Fitting a Helical Minibinder to a Mixed Polar and Nonpolar Surface

A binder that covers a nonpolar patch bordered by charges must exclude water from the patch without stranding the polar groups around it. That was the problem posed by a tetracycline repressor-like C-terminal domain-containing protein from Mycobacterium sp., whose largely helical site mixes leucine and alanine with arginine, histidine and acidic residues. All structures and binding changes described here were predictions from a computational model, and none was measured.

Target sequence: MTRRAYGKPRHRVNQMTTENAVSAQQRRKFVDAALTELALVGVDRFSIDRVARRVGVDPEVITAIWHDRRVLLMDAVLSNAQEHVPVPDTGSLRGDLTAYVRAQIEYHNSEQRRALFHAFLPNHANDLDGTEVRPDFWNIRIERMSVMLERAARRGELRDGLDTSEAMKMLSAAINFDTVYTDGPVRPDYAEVVLDIFLRGVNR

Starting binder, 71 residues: SLDEFLASNSEDANVLIARLWVIERLKEQSSGDPEDEEEIEEAKEIFIDRAEELGFSEDEAREKLRSRGLI

Modelled complex:
Amino acid sequence: MTRRAYGKPRHRVNQMTTENAVSAQQRRKFVDAALTELALVGVDRFSIDRVARRVGVDPEVITAIWHDRRVLLMDAVLSNAQEHVPVPDTGSLRGDLTAYVRAQIEYHNSEQRRALFHAFLPNHANDLDGTEVRPDFWNIRIERMSVMLERAARRGELRDGLDTSEAMKMLSAAINFDTVYTDGPVRPDYAEVVLDIFLRGVNR
Amino acid sequence: SLDEFLASNSEDANVLIARLWVIERLKEQSSGDPEDEEEIEEAKEIFIDRAEELGFSEDEAREKLRSRGLI
């Protein structure tokens, strides 16, 4: 009996880098495939098997990294958001928030975020293994972005008594208003309005 | 026009944007073999069908694909 006709990798390329190479380069390939599958079939039909088929690996390669589809989906959408809206570190509160707000508005209006919107539709998220992805996504995002305010506090740039997590939640809500309530794109000059109001509220 | 509709952020416009985005990703990921090309062609047909369901002509949908370099 002959070998498979298709050109799956004939043999392992280099065993000496497997542990670290799998974590870095292969993770990106799996995440990209997961985002493609999410956009193609939506949250309800998203599966480890579909992602594994797309990249040409045994599903156990993927479950060894993420355990189940909820973790993979979460990591994929968080990685996408982090790539487009990284946590700024400019050395100042104003610099960090300016970079953040502008990047977040640009991401909100981007075709990529619009294409991945299926992961955040309320009715679709309710059935994902009895766990909603949307609340966990936002909790993690808020915690990560709160680092900007925590650093500002250590630099003495924040007013006394500020709850940085709640302030960050308020900023995030203001930026996402149009996602919840309107069908329009966020105006580019909305960044200046949000920054002016928020900075006056949190500065020392 | 279809372009004006896609510029809105309505749920239906976002569905069409998702289909265009998928076609682009499939082309970027393609090895060039027949199976990948069949998947890409099917994705294009789904985009056209969705646009027609929303009241746009097949010609408008195909022109949008062409303007993005997808056909």

In the starting complex, the binder's second helix laid Ala18, Trp21 and Val22 across a patch formed by the target's Leu35, Ala39, Leu40, Ala115 and Leu116. The binder's Leu6, Ser8, Asn9 and Asn14 made hydrogen bonds to target Arg114, while its Glu39 and Arg68 formed salt bridges with target Arg54 and Glu111, respectively. Each variant was made from the best design so far, called the parent, and compared with it. All replacements were in the binder.

The first variant combined Ile17 to Leu and Trp21 to Tyr, and the result was a predicted loss. In the parent, these second-helix residues lay against the target's Glu111 and Arg114 and its nonpolar patch, respectively. The variant settled into a different pose, with Leu17 on target Ile140 and Tyr21 on Asp136 and Ile140. Even chemically conservative replacements could thus relocate the modelled binder.

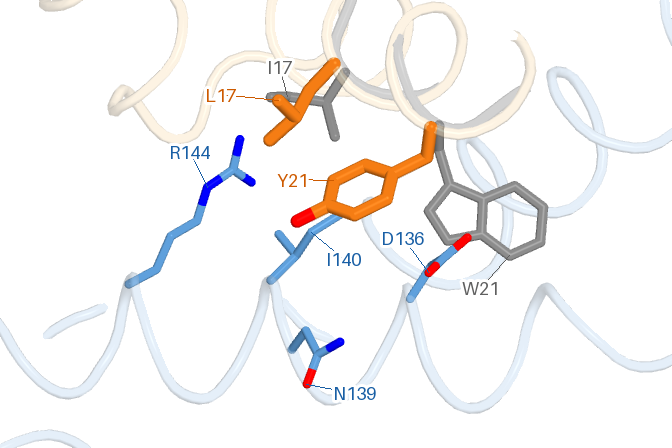
Trp21 to Tyr and Ile17 to Leu near target Asp136 and Ile140, with the old binder laid onto the new pose, old side chains gray, new ones orange and target residues blue. Dashes in these pictures mark polar contacts in a single prediction; the text follows the consensus of the predictions, so the two can differ.

Trp21 to Thr with Arg25 to Thr was computed to be strongly unfavorable, and no reliable pose emerged. Arg25 had only grazed target Thr36, but Trp21 had spanned Leu35, Ala39, Gln112, Ala115 and Leu116. Threonine probably could not cover that surface, although two β-branched residues may also have weakened the helix.

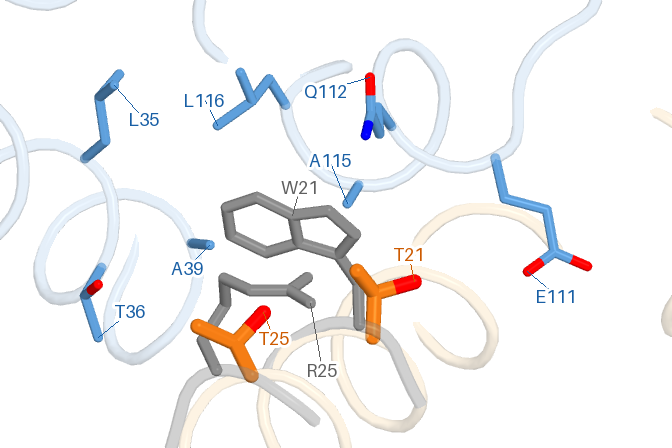
Trp21 to Thr and Arg25 to Thr beside target Leu35, Thr36, Ala39 and Leu116.

With Leu6 to Asp and Glu39 to Asp, the binder was far less likely to bind, by the model, and could not be placed with confidence. Leu6, in the first helix, had bonded to target Arg114 through its backbone, so its side chain's role was unclear. Shortening Glu39, in the third helix, may have strained the salt bridge to target Arg54.

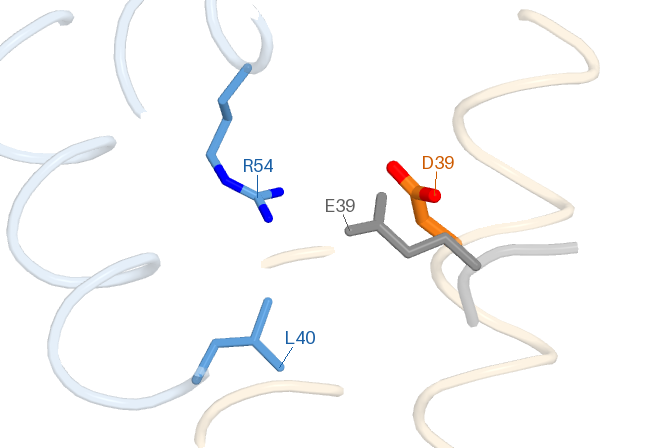
Glu39 to Asp near target Leu40 and Arg54.

Leu6 to Asn together with Asn9 to Gly gave a predicted loss, again with an uncertain pose. The binder's loop residue Asn9 had linked target Arg114 to the loop bearing Asp183 and Gly184. Glycine offers no side chain and adds flexibility, which may have loosened this link, but its effect was not isolated.

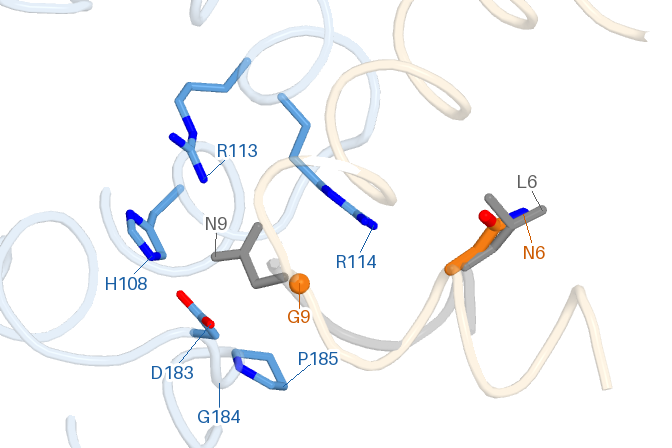
Asn9 to Gly and Leu6 to Asn near target Arg114, Asp183 and Gly184, with the variant laid onto the parent's pose.

The combination of Leu6 to Phe, Ser8 to Gly and Glu39 to Pro produced a large predicted loss and no dependable complex. Positions 6 and 8 had both presented backbone to target Arg114, and the replacements may have reshaped that stretch. Proline could not pair with target Arg54 and is poorly suited to a helix.

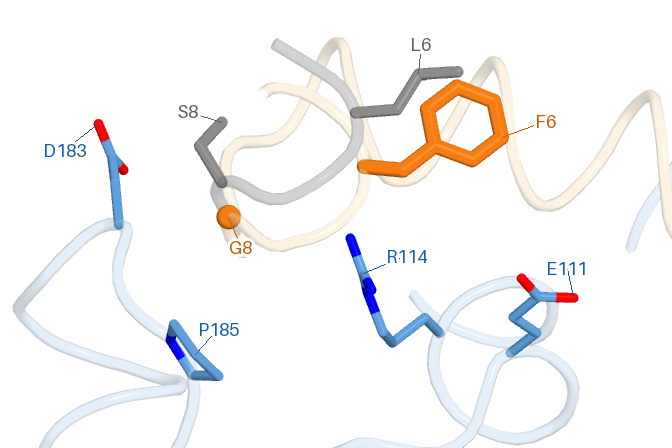
Ser8 to Gly and Leu6 to Phe near target Glu111, Arg114 and Asp183.

Asn9 to Arg, Glu11 to Phe and Val22 to Glu were together computed to be highly unfavorable, leaving the pose unresolved. Glu11 had merely brushed target Leu121. The other replacements suggested plausible difficulties: a positive charge where Asn9 had bonded to target Arg114, and a carboxylate where Val22 had covered nonpolar Ala39 and Leu40.

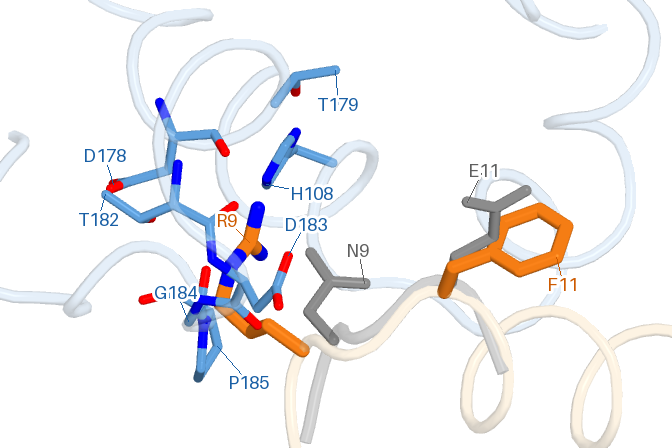
Asn9 to Arg and Glu11 to Phe near target His108, Asp183 and Gly184, with the variant laid onto the parent's pose.

Asn9 to Phe alone made the binder much less likely to bind, by the model. The ring could not reproduce the amide's hydrogen bonding near target Arg114, and in this parent no credible pose showed any compensating contact. The starting design therefore remained the parent.

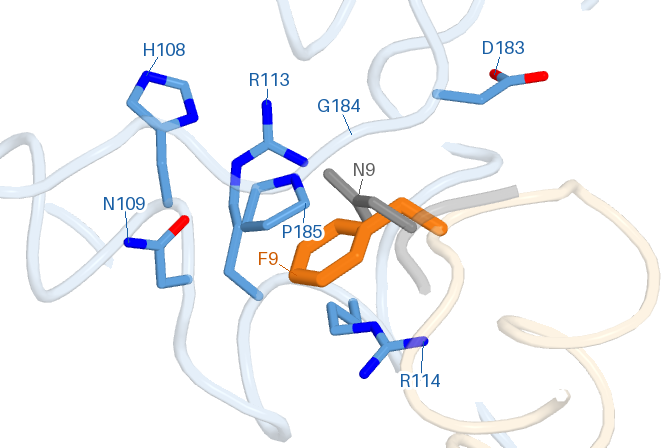
Asn9 to Phe beside target Arg114, Asp183, Gly184 and Pro185.

Val15 to Glu brought a predicted gain. Valine at this second-helix position had no steady partner, whereas glutamate reached target His118. Its longer, polar side chain probably suited the histidine, and glutamate also favors a helix more than valine does. Elsewhere, binder Arg25 gained a salt bridge to target Asp32, while binder Ser10 lost contact with Asp183. This variant became the parent.

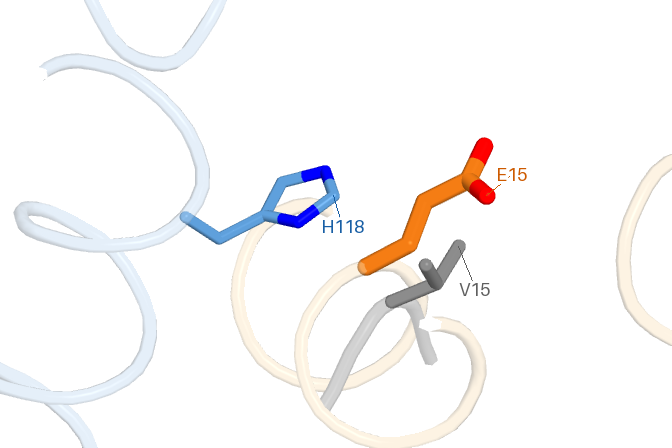
Val15 to Glu beside target His118.

Val22 to Ala was computed to be favorable and was also carried forward. Alanine still touched target Ala39 and Leu40, and binder Leu26 now reached Leu40 too, suggesting that the smaller side chain let the helix seat better. The improvement came despite loss of the Arg25 salt bridge and a new approach of binder Glu39 to the like-charged target Glu37.

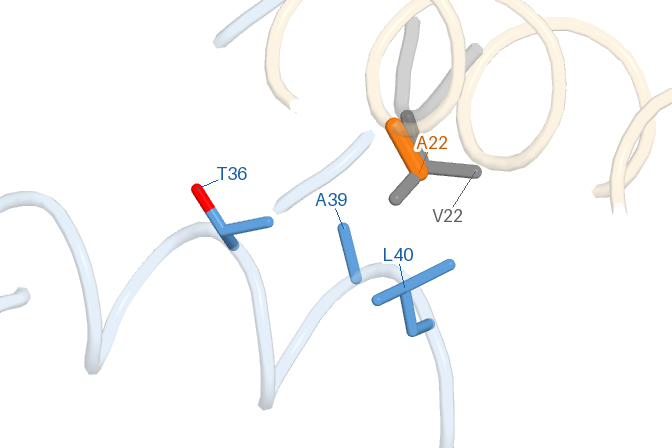
Val22 to Ala beside target Thr36, Ala39 and Leu40.

Leu6 to Gly with Gln29 to Met left predicted binding essentially unchanged, so the parent was retained. Glycine preserved the backbone hydrogen bond to target Arg114. Methionine, in the second helix, rested against target Thr36 where glutamine had made a hydrogen bond. Unless their effects cancelled, neither original side chain was essential.

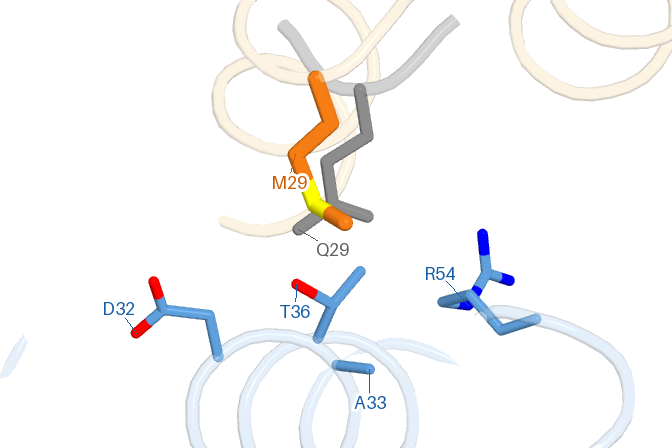
Gln29 to Met near target Asp32, Ala33 and Thr36.

Pairing Glu15 to Val with Trp21 to Tyr caused a large predicted loss. Valine only skimmed target Phe117 and His118, and binder Asn14 also left His118. Tyrosine kept target Ala39, Gln112 and Ala115 but missed Leu35 and Leu116, and its hydroxyl may have suited the patch poorly. Because an earlier gain was undone at the same time, tyrosine's share remained uncertain.

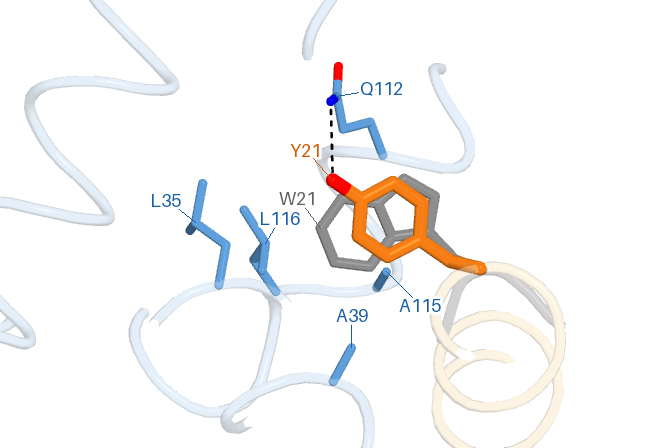
Trp21 to Tyr near target Leu35, Ala39, Gln112, Ala115 and Leu116.

After Gln29 to Pro, the binder was less likely to bind, by the model. Position 29 lost its hold on target Thr36, and binder Trp21 slipped off Leu35, although Arg25 gained bonds to target Asp32 and Thr36. Since methionine had been tolerated, distortion of the helix or loss of all contact here seemed a better explanation than the missing hydrogen bond alone.

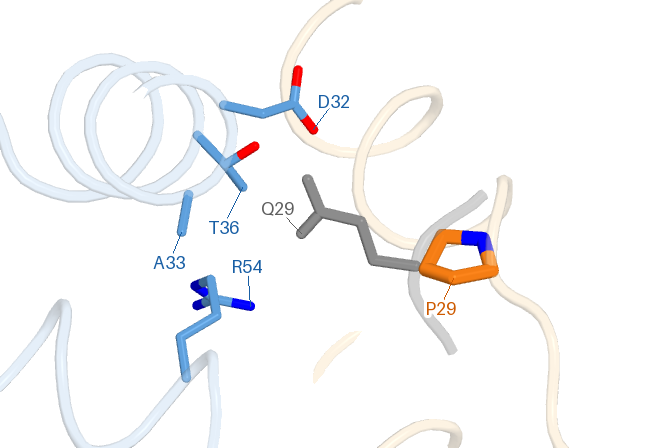
Gln29 to Pro near target Asp32, Ala33 and Thr36.

Ala18 to Val was computed to be severely unfavorable. Alanine had sat against target Ala115, and valine additionally touched Ala39, His118 and Ala119. However, binder Asn9 lost its hydrogen bonds to the target's Asp183 and Gly184. The added bulk probably shifted the helix and pulled the preceding loop away, so more local contact did not mean a better fit.

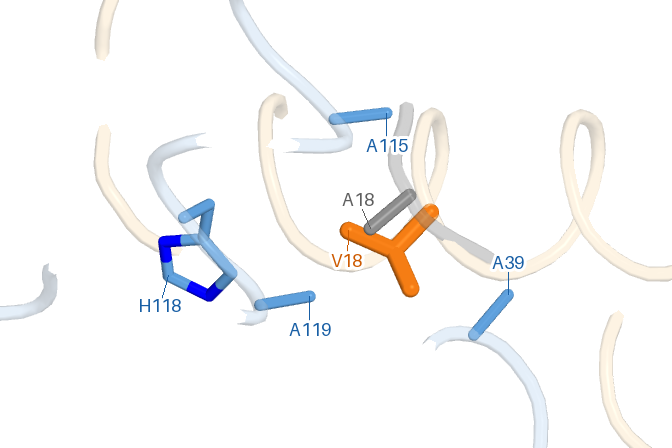
Ala18 to Val among target Ala39, Ala115, His118 and Ala119.

Asn9 to Phe combined with Arg25 to Lys yielded a predicted gain and became the parent. The ring exchanged asparagine's hydrogen bonds for broad contact with target Asn109, Arg114, Asp183, Gly184 and Pro185, while lysine touched Thr36 more lightly than arginine had. Phe9 had fared badly in the starting design, but it now had Glu15, Ala22 and Lys25 for company. Its value evidently depended on context, and the gain could not be assigned to either replacement alone.

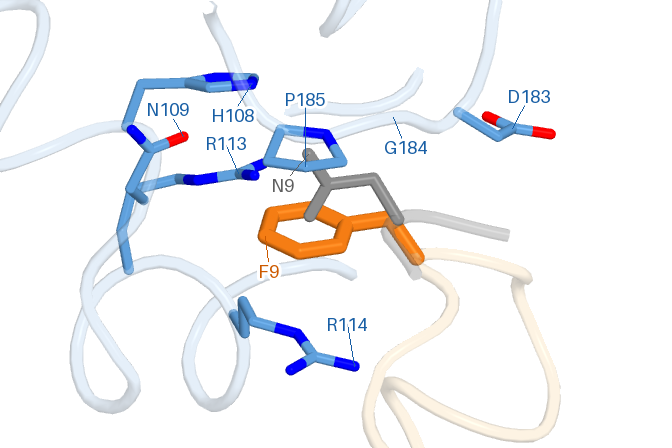
Asn9 to Phe among target Asn109, Arg114, Asp183, Gly184 and Pro185.

Reverting Ala22 to Val led to a large predicted loss, and the model no longer found a trustworthy pose. Alanine had fitted against target Ala39 and Leu40. Its advantage over valine in two different backgrounds suggested that this spot had little room for a branched side chain.

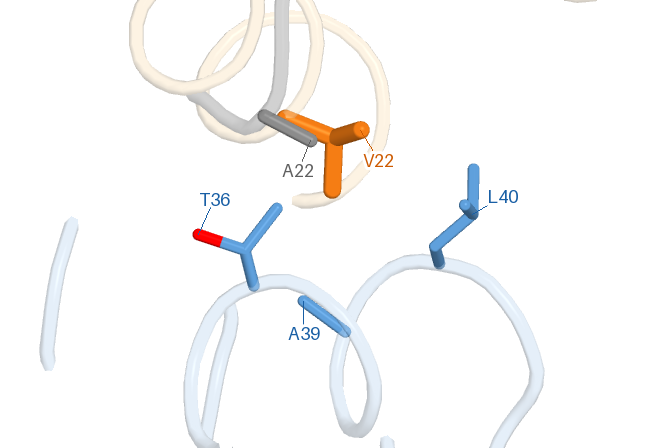
Ala22 to Val beside target Thr36, Ala39 and Leu40.

Glu11 to Val with Trp21 to Val left the binder far less likely to bind, by the model, and without a well-defined placement. Glu11 had no steady target contact in this parent, so removal of the ring was the likelier cause. Valine is nonpolar, but was probably too short to bridge target Ala39 and Leu116.

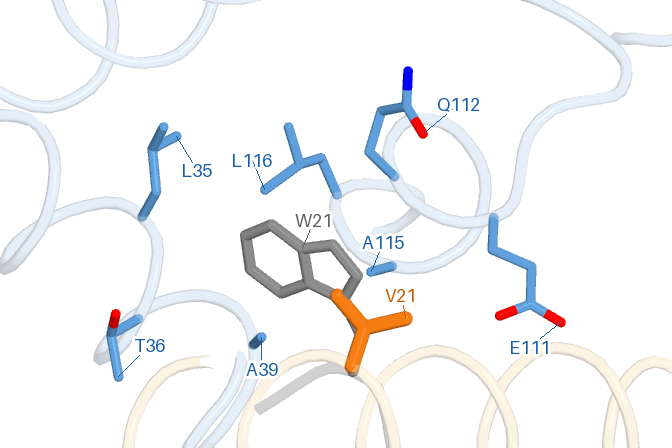
Trp21 to Val near target Leu35, Ala39, Ala115 and Leu116, with the variant laid onto the parent's pose.

Ile17 to Leu, Trp21 to Phe and Lys64 to Glu were jointly computed to be favorable, and all were kept. Leucine retained target Glu111 and Arg114 and added Ala115. Phenylalanine gave up Leu35 but, unlike tyrosine earlier, held Leu116 along with Ala39, Gln112 and Ala115. Binder Glu24 also no longer lay close to the like-charged target Glu111. Position 64, in the fourth helix, had no steady target contact before or after, so the contacts did not explain any contribution from it. No single replacement could be credited.

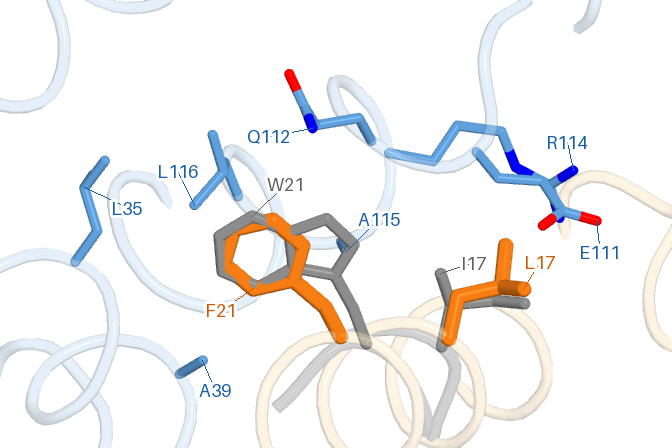
Trp21 to Phe and Ile17 to Leu near target Ala39, Glu111, Arg114, Ala115 and Leu116.

This variant was the best overall, with a confidently modelled interface and a large predicted gain over the start. It differed from the starting binder by Phe9, Glu15, Leu17, Phe21, Ala22, Lys25 and Glu64.

Final binder: SLDEFLASFSEDANELLARLFAIEKLKEQSSGDPEDEEEIEEAKEIFIDRAEELGFSEDEAREELRSRGLI

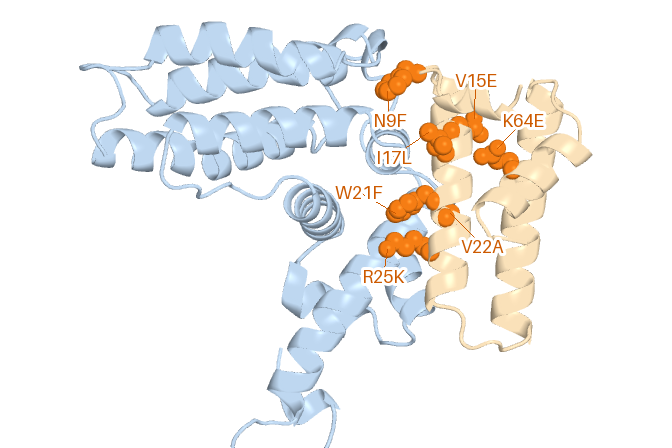
The whole final complex, with the target pale blue, the binder pale orange and the side chains that differ from the start as orange spheres.

For this target, the predictions favored a binder helix with a nonpolar aromatic ring at position 21, over target Ala39, Ala115 and Leu116, flanked by small alanines at 18 and 22. They favored glutamate at 15, beside target His118, and accommodated leucine at 17 and glutamine or methionine at 29. Phenylalanine at 9 suited the surface between target Arg114 and Pro185 only in the altered background. The best design also preserved hydrogen bonds to target Arg114 from Asn14 and the backbone at 6 and 8, and the salt bridges from binder Glu39 and Arg68. The predictions argued against valine at 15, 18 or 22 and proline at 29, and, less directly because other replacements accompanied them, against small residues or tyrosine at 21 and aspartate or proline at 39.